# Redesigning a minibinder against protein canopy homolog 2

The target was protein canopy homolog 2 isoform X4, from *Myxocyprinus asiaticus*.

Target sequence: MNRTPSCRALVDEMEWAISQIDPKKIIQTGSFRINPDGSQSVREVPFARSEGHLLELMEEVCEKMKDYGERVDPTTNRKTYVRHTSRDGTAMDLSDVAFDSRVNSSLKFACETIVEQHEDEIIEFFAHETDNVKDKLCSKRTADENTLRDHEEGLHQDVD

Starting binder sequence: MPETREELFRELREFLERFRRAVEEAEENPDEDDEESFQRILDEGESFKNQVLVFKRKLRKLRR

Co-folded model of the target and the binder:
Amino acid sequence: MNRTPSCRALVDEMEWAISQIDPKKIIQTGSFRINPDGSQSVREVPFARSEGHLLELMEEVCEKMKDYGERVDPTTNRKTYVRHTSRDGTAMDLSDVAFDSRVNSSLKFACETIVEQHEDEIIEFFAHETDNVKDKLCSKRTADENTLRDHEEGLHQDVD
Amino acid sequence: MPETREELFRELREFLERFRRAVEEAEENPDEDDEESFQRILDEGESFKNQVLVFKRKLRKLRR
């Protein structure tokens, strides 16, 4: 039901949480290596994007959906979802936004489904600072709007 | 590259041992700066927690 807007909110919340961590914070992580002297060396990575930290964030991120309200575009009837508080504490115009616990529960359920189904992709994207995560995770092949025609059946032209 | 259950537990125990060693070294070296010893213990504990989460995910995938 609210899969695409929930996916976009998920990405926003993940990016925000990562941005709040000191980028210089380092953690040792679990790739084991045996040195020639028999000792083990361990990989070091930025903590904010470490697999364990991303997994921890993914366990908690869908609770953030309670902070979202629904805005309906009066021209297109398209629904968009916005937080009820700004990131910096400034006032927001929420006069056209409805807050409904059923919407929040629907967003949360969709978020949990996405996290479960796309766990590996989410970790990969955020571990490597992937550009355009919203487009890559939340939309089908958004890099090219023609992409769906090319790779489905043998009926498509080779143009795209 | 597929990890077995035994390999996952071995890897986790290596991180646990590093955490244990940080505590032991702080105890055995009372002249070391307390803040430095405490920070090292915190860092190893955080690494162990991080690895527990990775371990949980990998073990879950073996059972699927």

All structures and outcomes below were predicted by a structural model and, though plausible, were not checked by experiment.

## Trial 1

Two substitutions in the binder's second helix, V to H at position 54 and K to N at position 61, were predicted to weaken binding greatly. V54 had rested against target E51, and K61 had formed a salt bridge with target D120. The variant could not be placed reliably on the target, so crowding by histidine and the loss of a positive charge were only possible explanations. The starting design remained the incumbent.

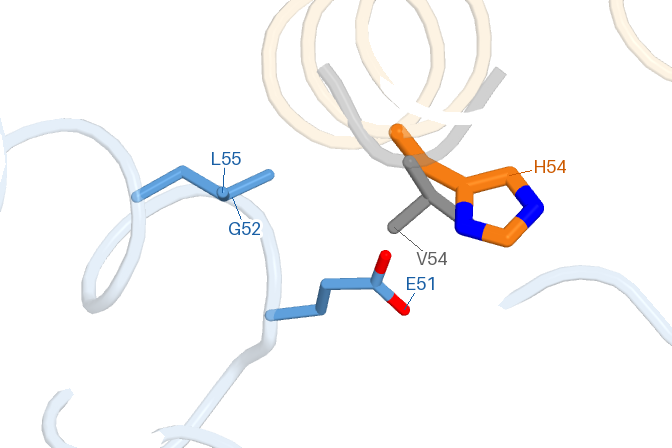
V to H at position 54, with the old side chain gray, the new one orange, and target E51, G52 and L55 blue. Each close-up shows one of several predicted models, with close polar atoms joined by dashes; the description keeps to bonds found in a majority of the models.

## Trial 2

Predicted affinity hardly moved with E to L at position 11, in the first helix, and E to I at position 46, in the second. L11 settled against target G30 and S31, where glutamate had only grazed the surface. I46 kept contact with target F47 but gave up a salt bridge to target K25. The added packing may have offset that loss, and neither substitution was kept.

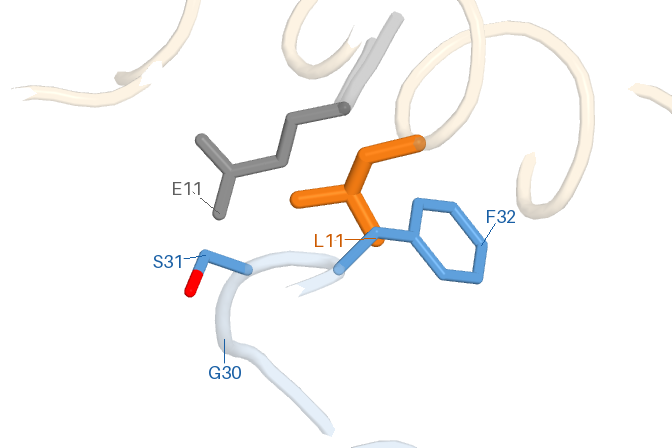
E to L at position 11, beside target G30, S31 and F32.

## Trial 3

With E to D at position 11 and F to Q at position 15, both in the first helix, the modelled interaction got stronger. The shorter D11 made a hydrogen bond to the backbone of target F32, and binder E3 gained a salt bridge to target R33. Q15 lost the packing that phenylalanine had supplied against target Q28 and T29. The new polar contacts may have outweighed this, and both substitutions entered the incumbent.

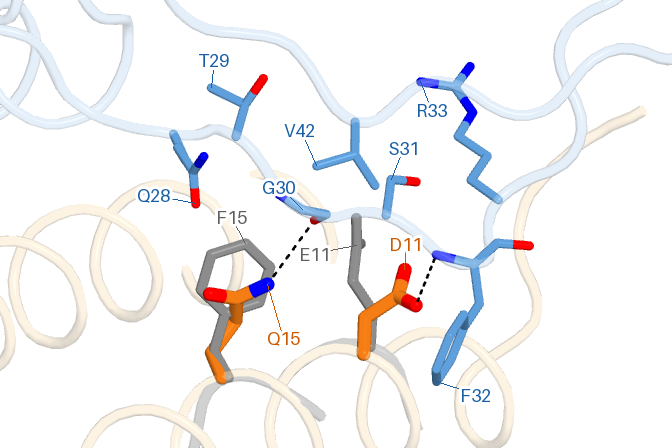
E to D at position 11 and F to Q at position 15, with target Q28 through R33 and V42.

## Trial 4

A design carrying E to F at position 14, R to L at position 18 and N to L at position 50 was predicted to bind better. In the first helix, F14 put an aromatic ring against target F32, while L18 traded a hydrogen bond to target Q28 for contact with target V42. In the second, L50 gave up hydrogen bonds to target S50 and G52, but extended its packing from target I27 and G52 to F47, H53 and E56.

Burying more nonpolar surface probably paid for the lost polar contacts, which included both gains of trial 3. All three substitutions were carried forward, their separate shares unknown.

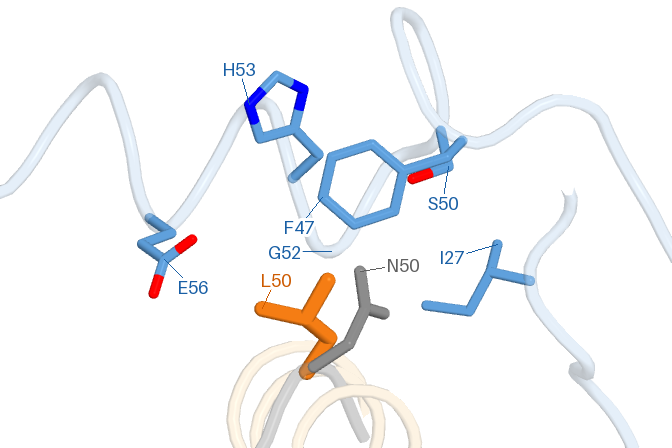
N to L at position 50, among target I27, F47, S50, G52, H53 and E56.

## Trial 5

Predicted affinity fell with F to I at position 14 and K to N at position 49. I14 still touched target F32, but neutral N49, in the second helix, could not replace lysine's salt bridge to target E56. Binder R60 also lost its bridge to target E119. These broken charge pairs were a plausible cause, though removing the ring may also have mattered. The incumbent stood.

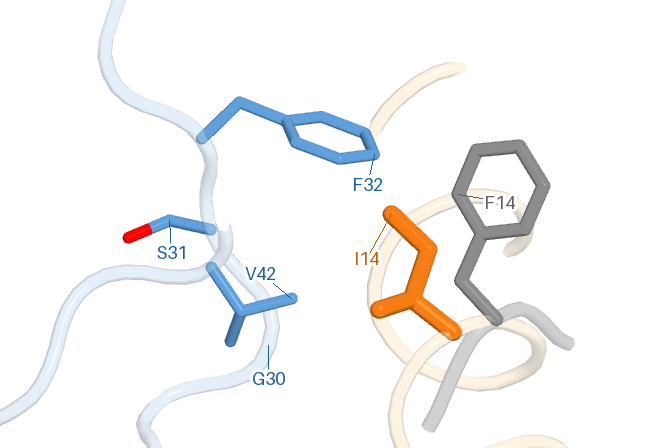
F to I at position 14, near target F32 and V42.

## Trial 6

Combining L to R at position 18 with E to L at position 46 left the modelled interaction about as strong as before. R18 recovered its hydrogen bond to target Q28 at the expense of contact with target V42. L46 lay against target I27 and F47, giving up both the attraction to target K25 and an unfavorable closeness to target E56. These trades seemed to cancel, and neither was adopted.

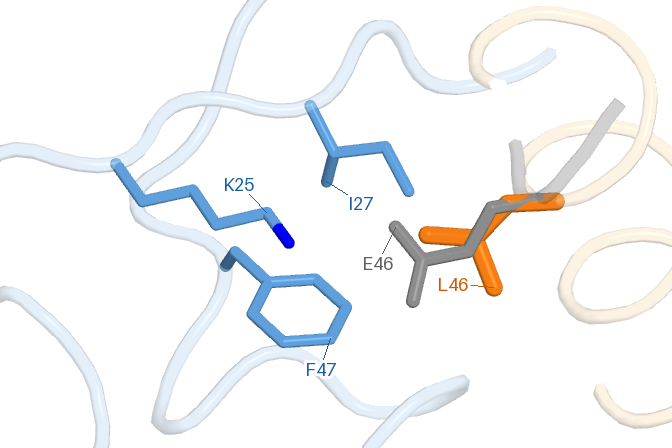
E to L at position 46, beside target K25, I27 and F47.

## Trial 7

Two conservative substitutions in the second helix, Q to N at position 51 and R to K at position 57, were predicted to strengthen binding. Q51 had only brushed a target loop, whereas N51 hydrogen-bonded to the backbone of target Q28 and G30. Binder Q15 gained a bond to the backbone of target T29, suggesting that the shorter amide helped seat this whole stretch. K57 kept arginine's salt bridges to target E51 and D120 but lost the one to E119. This design became the incumbent.

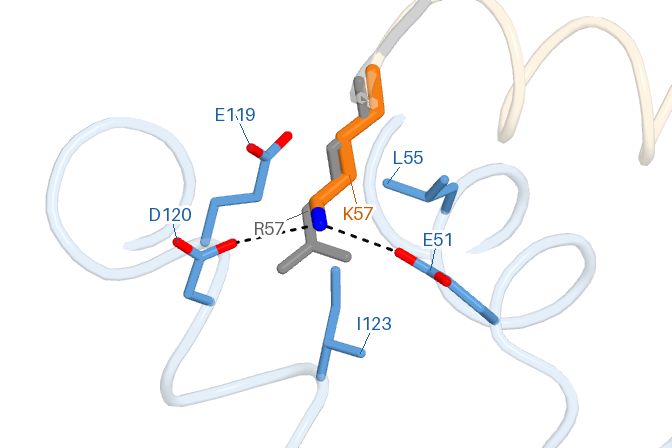
R to K at position 57, with target E51, L55, E119, D120 and I123.

## Trial 8

After D to E at position 11 and N to Q at position 51, predicted affinity fell sharply. Each side chain kept its functional group and grew by one methylene. Yet E11 lost its packing against target G30 and F32, Q51 lost its backbone hydrogen bonds, and binder Q15 lost its bond to target T29. Length evidently mattered along this loop, since a suitable group helps only when it lands at a suitable distance. Both were discarded.

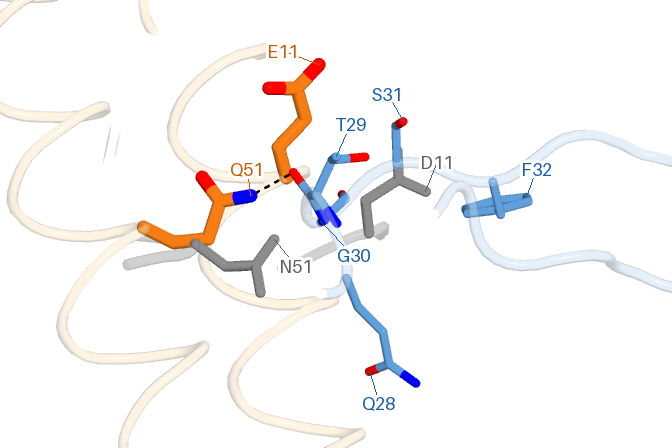
N to Q at position 51 and D to E at position 11, along target Q28 through F32.

## Trial 9

The modelled interaction got stronger with K to R at position 56 and K to Y at position 57, neighbors in the second helix. Binder K56 had lacked a stable partner, but the longer arginine formed a salt bridge with target E59. Y57 surrendered lysine's salt bridges, lying instead against target L55, E119 and I123 and hydrogen-bonding to D120. A ring tipped with a hydroxyl plausibly suited this partly greasy, partly acidic patch. Either substitution could have driven the gain, and both joined the incumbent.

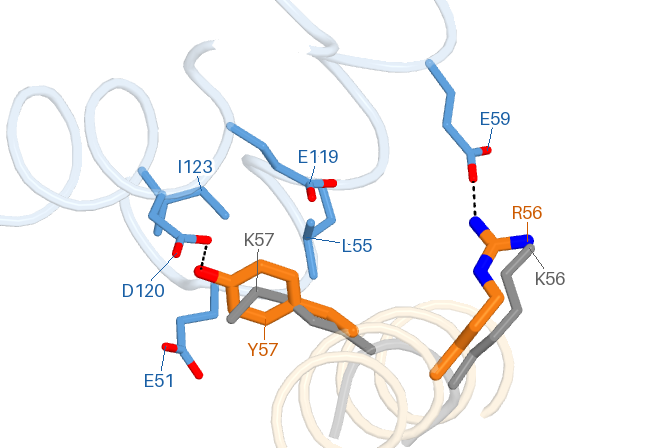
K to Y at position 57 and K to R at position 56, with target L55, E59, E119, D120 and I123.

## Trial 10

Three substitutions in the second helix, S to Q at position 37, E to L at position 46 and N to Q at position 51, gave a design predicted to bind worse. Position 37 made no lasting contact in either form. L46 exchanged the bridge to target K25 for nonpolar packing, and Q51 bonded to the backbone of target G30 instead of Q28. Binder L18 also slipped off target Q28, so a looser hold there may have contributed. None was kept.

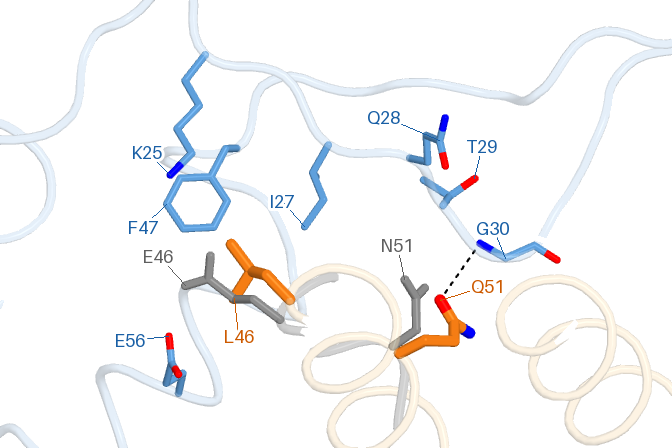
N to Q at position 51 and E to L at position 46, near target K25, I27, Q28, G30 and F47.

## Trial 11

Together, L to R at position 18, E to L at position 46 and V to I at position 54 were predicted to weaken binding greatly. R18 hydrogen-bonded to target Q28, but left target V42, and binder E44 lost its own bond to Q28. L46 found no stable partner, while I54 touched target G52 in place of L55. Several losses probably added up, and the incumbent was retained.

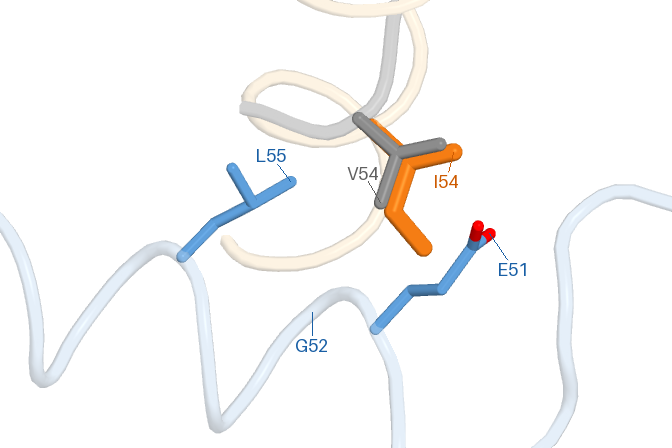
V to I at position 54, against target E51, G52 and L55.

## Trial 12

With E to Q at position 3, E to L at position 46 and N to Q at position 51, the modelled interaction got weaker. Position 3, in a binder loop, had no persistent contact before or after. L46 lost the bridge to target K25, and Q51 lost the backbone bond to target Q28. A new bond from binder Q15 to target Q28 apparently failed to compensate, and the variant was dropped.

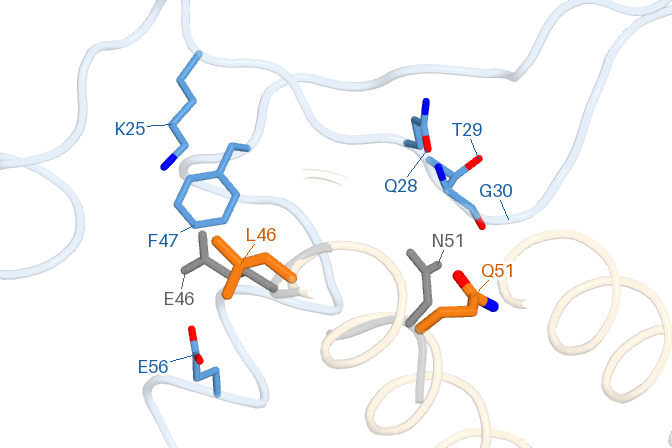
E to L at position 46 and N to Q at position 51, with target K25, Q28, T29, G30 and F47.

## Trial 13

Predicted affinity fell with L to R at position 18 and N to Q at position 51. Q51 merely skimmed target T29 and G30, and as R18 bonded to target Q28, binder E44 again let go of it. Every return to glutamine at position 51 had now fared worse, whatever accompanied it, which pointed to the value of asparagine without isolating it. The incumbent stayed.

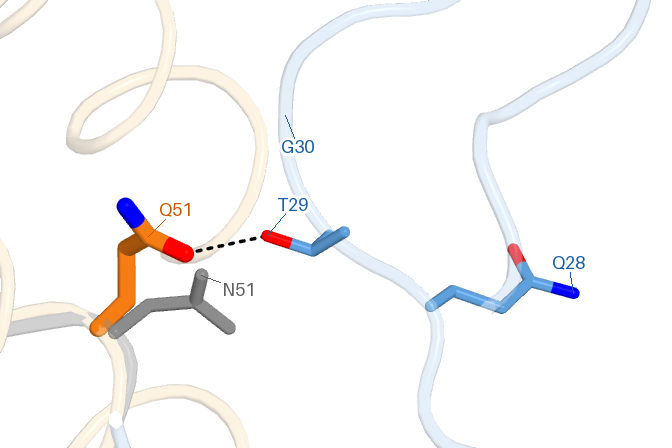
N to Q at position 51, beside target Q28, T29 and G30.

## Trial 14

The variant with L to R at position 18 and V to I at position 54 was predicted to bind worse. I54 again shifted from target L55 to G52, and R18 left target V42. Binder E44 and R60 lost their links to target Q28 and E119, respectively. Because R18 had been tolerated in trial 6, extra bulk at position 54 was a reasonable suspect, although that trial had a different background. Neither substitution was kept.

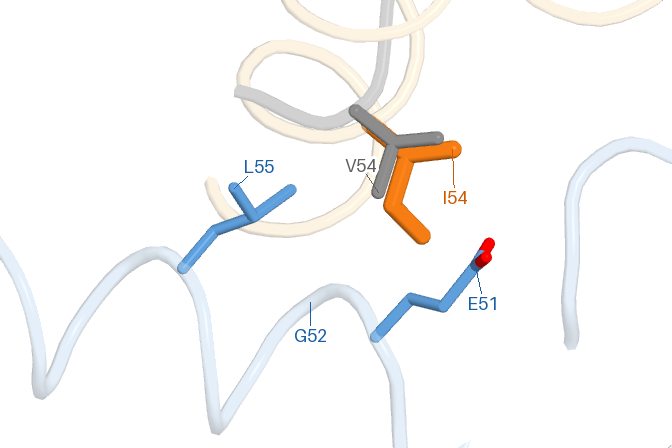
V to I at position 54, with target E51, G52 and L55.

## Trial 15

After L to D at position 53 and V to H at position 54, the modelled interaction got far weaker. These second-helix residues had together covered target E51, L55 and E56. No dependable bound arrangement emerged, leaving no new contacts to interpret. Aspartate would probably be repelled by the nearby glutamates, and H54 had also featured in the collapse of trial 1. The incumbent was unchanged.

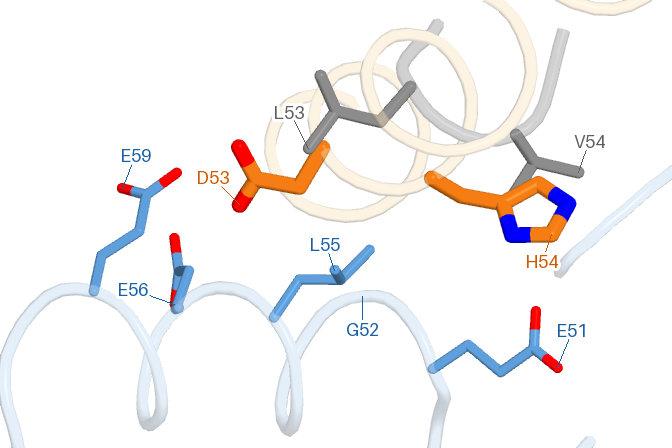
L to D at position 53 and V to H at position 54, near target E51, L55, E56 and E59.

## Trial 16

Changing K to S at position 49 and R to H at position 60 was predicted to weaken binding. Their salt bridges from the second helix to target E56 and E119 disappeared, and neither replacement found a lasting contact. The same bridges had vanished in trial 5, supporting the inference that this acidic face favored long, positive side chains. Both substitutions were rejected.

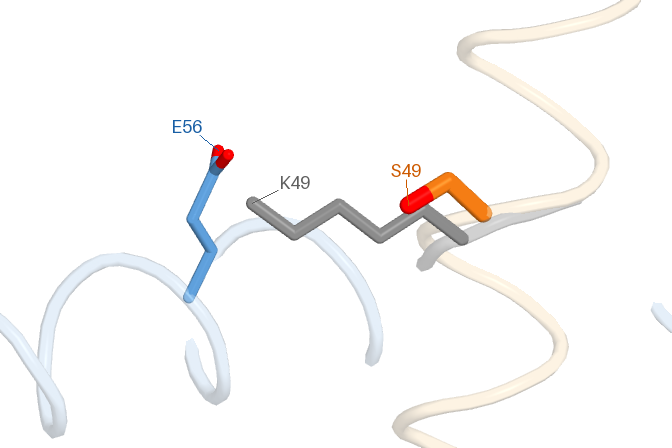
K to S at position 49, opposite target E56.

## Trial 17

Predicted affinity held roughly steady with D to T at position 11 and S to T at position 47. T11 touched target G30 as aspartate had. In the second helix, T47 added target I27 to its contact with Q28, but binder L18 lost touch with target Q28 and binder E46 lost its bridge to target K25. Gains and losses seemed to balance, and the incumbent remained.

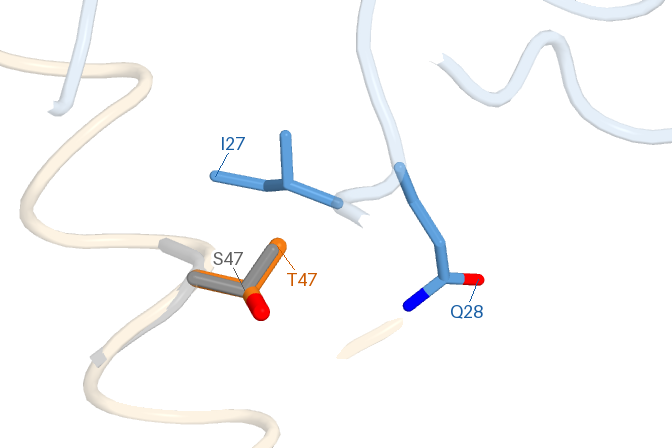
S to T at position 47, beside target I27 and Q28.

## The final design

The best design was the incumbent from trial 9, predicted to bind far better than the start. It carried the new residues D11, F14, Q15, L18, L50, N51, R56 and Y57.

Final binder sequence: MPETREELFRDLRFQLELFRRAVEEAEENPDEDDEESFQRILDEGESFKLNVLVFRYKLRKLRR

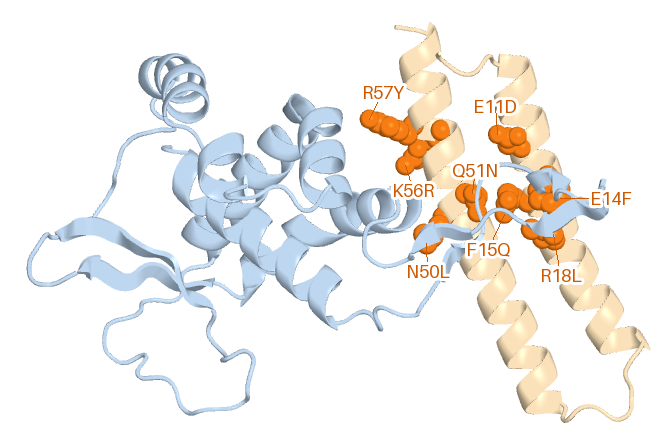
The final complex, with the target pale blue, the binder pale orange, and side chains that differ from the start as orange spheres.

## What this target wants from a binder

Substitutions always came in groups, so preferences at single positions were inferences. The predictions favored a nonpolar center on the binder's second helix: leucine at position 50 against target I27 and F47, leucine at 53 and compact valine at 54 against target L55, and tyrosine at 57 reaching target I123 and D120. Around it they favored positive charge, with binder K49, R56, K58 and R60 paired with target E56, E59, E51 and E119, respectively.

Along target Q28 through F32, the predictions favored short polar side chains, especially asparagine at binder position 51 for its backbone hydrogen bond, with aspartate or threonine at 11. Binder F14 and L18 supplied nonpolar cover for target F32 and V42, whereas a nonpolar residue at position 46 brought no evident benefit. The changes to avoid, by these predictions, were enlarging position 54, lengthening 51, placing an acid at 53, removing the positive charges at 49 and 60, and, less certainly, restoring arginine at 18.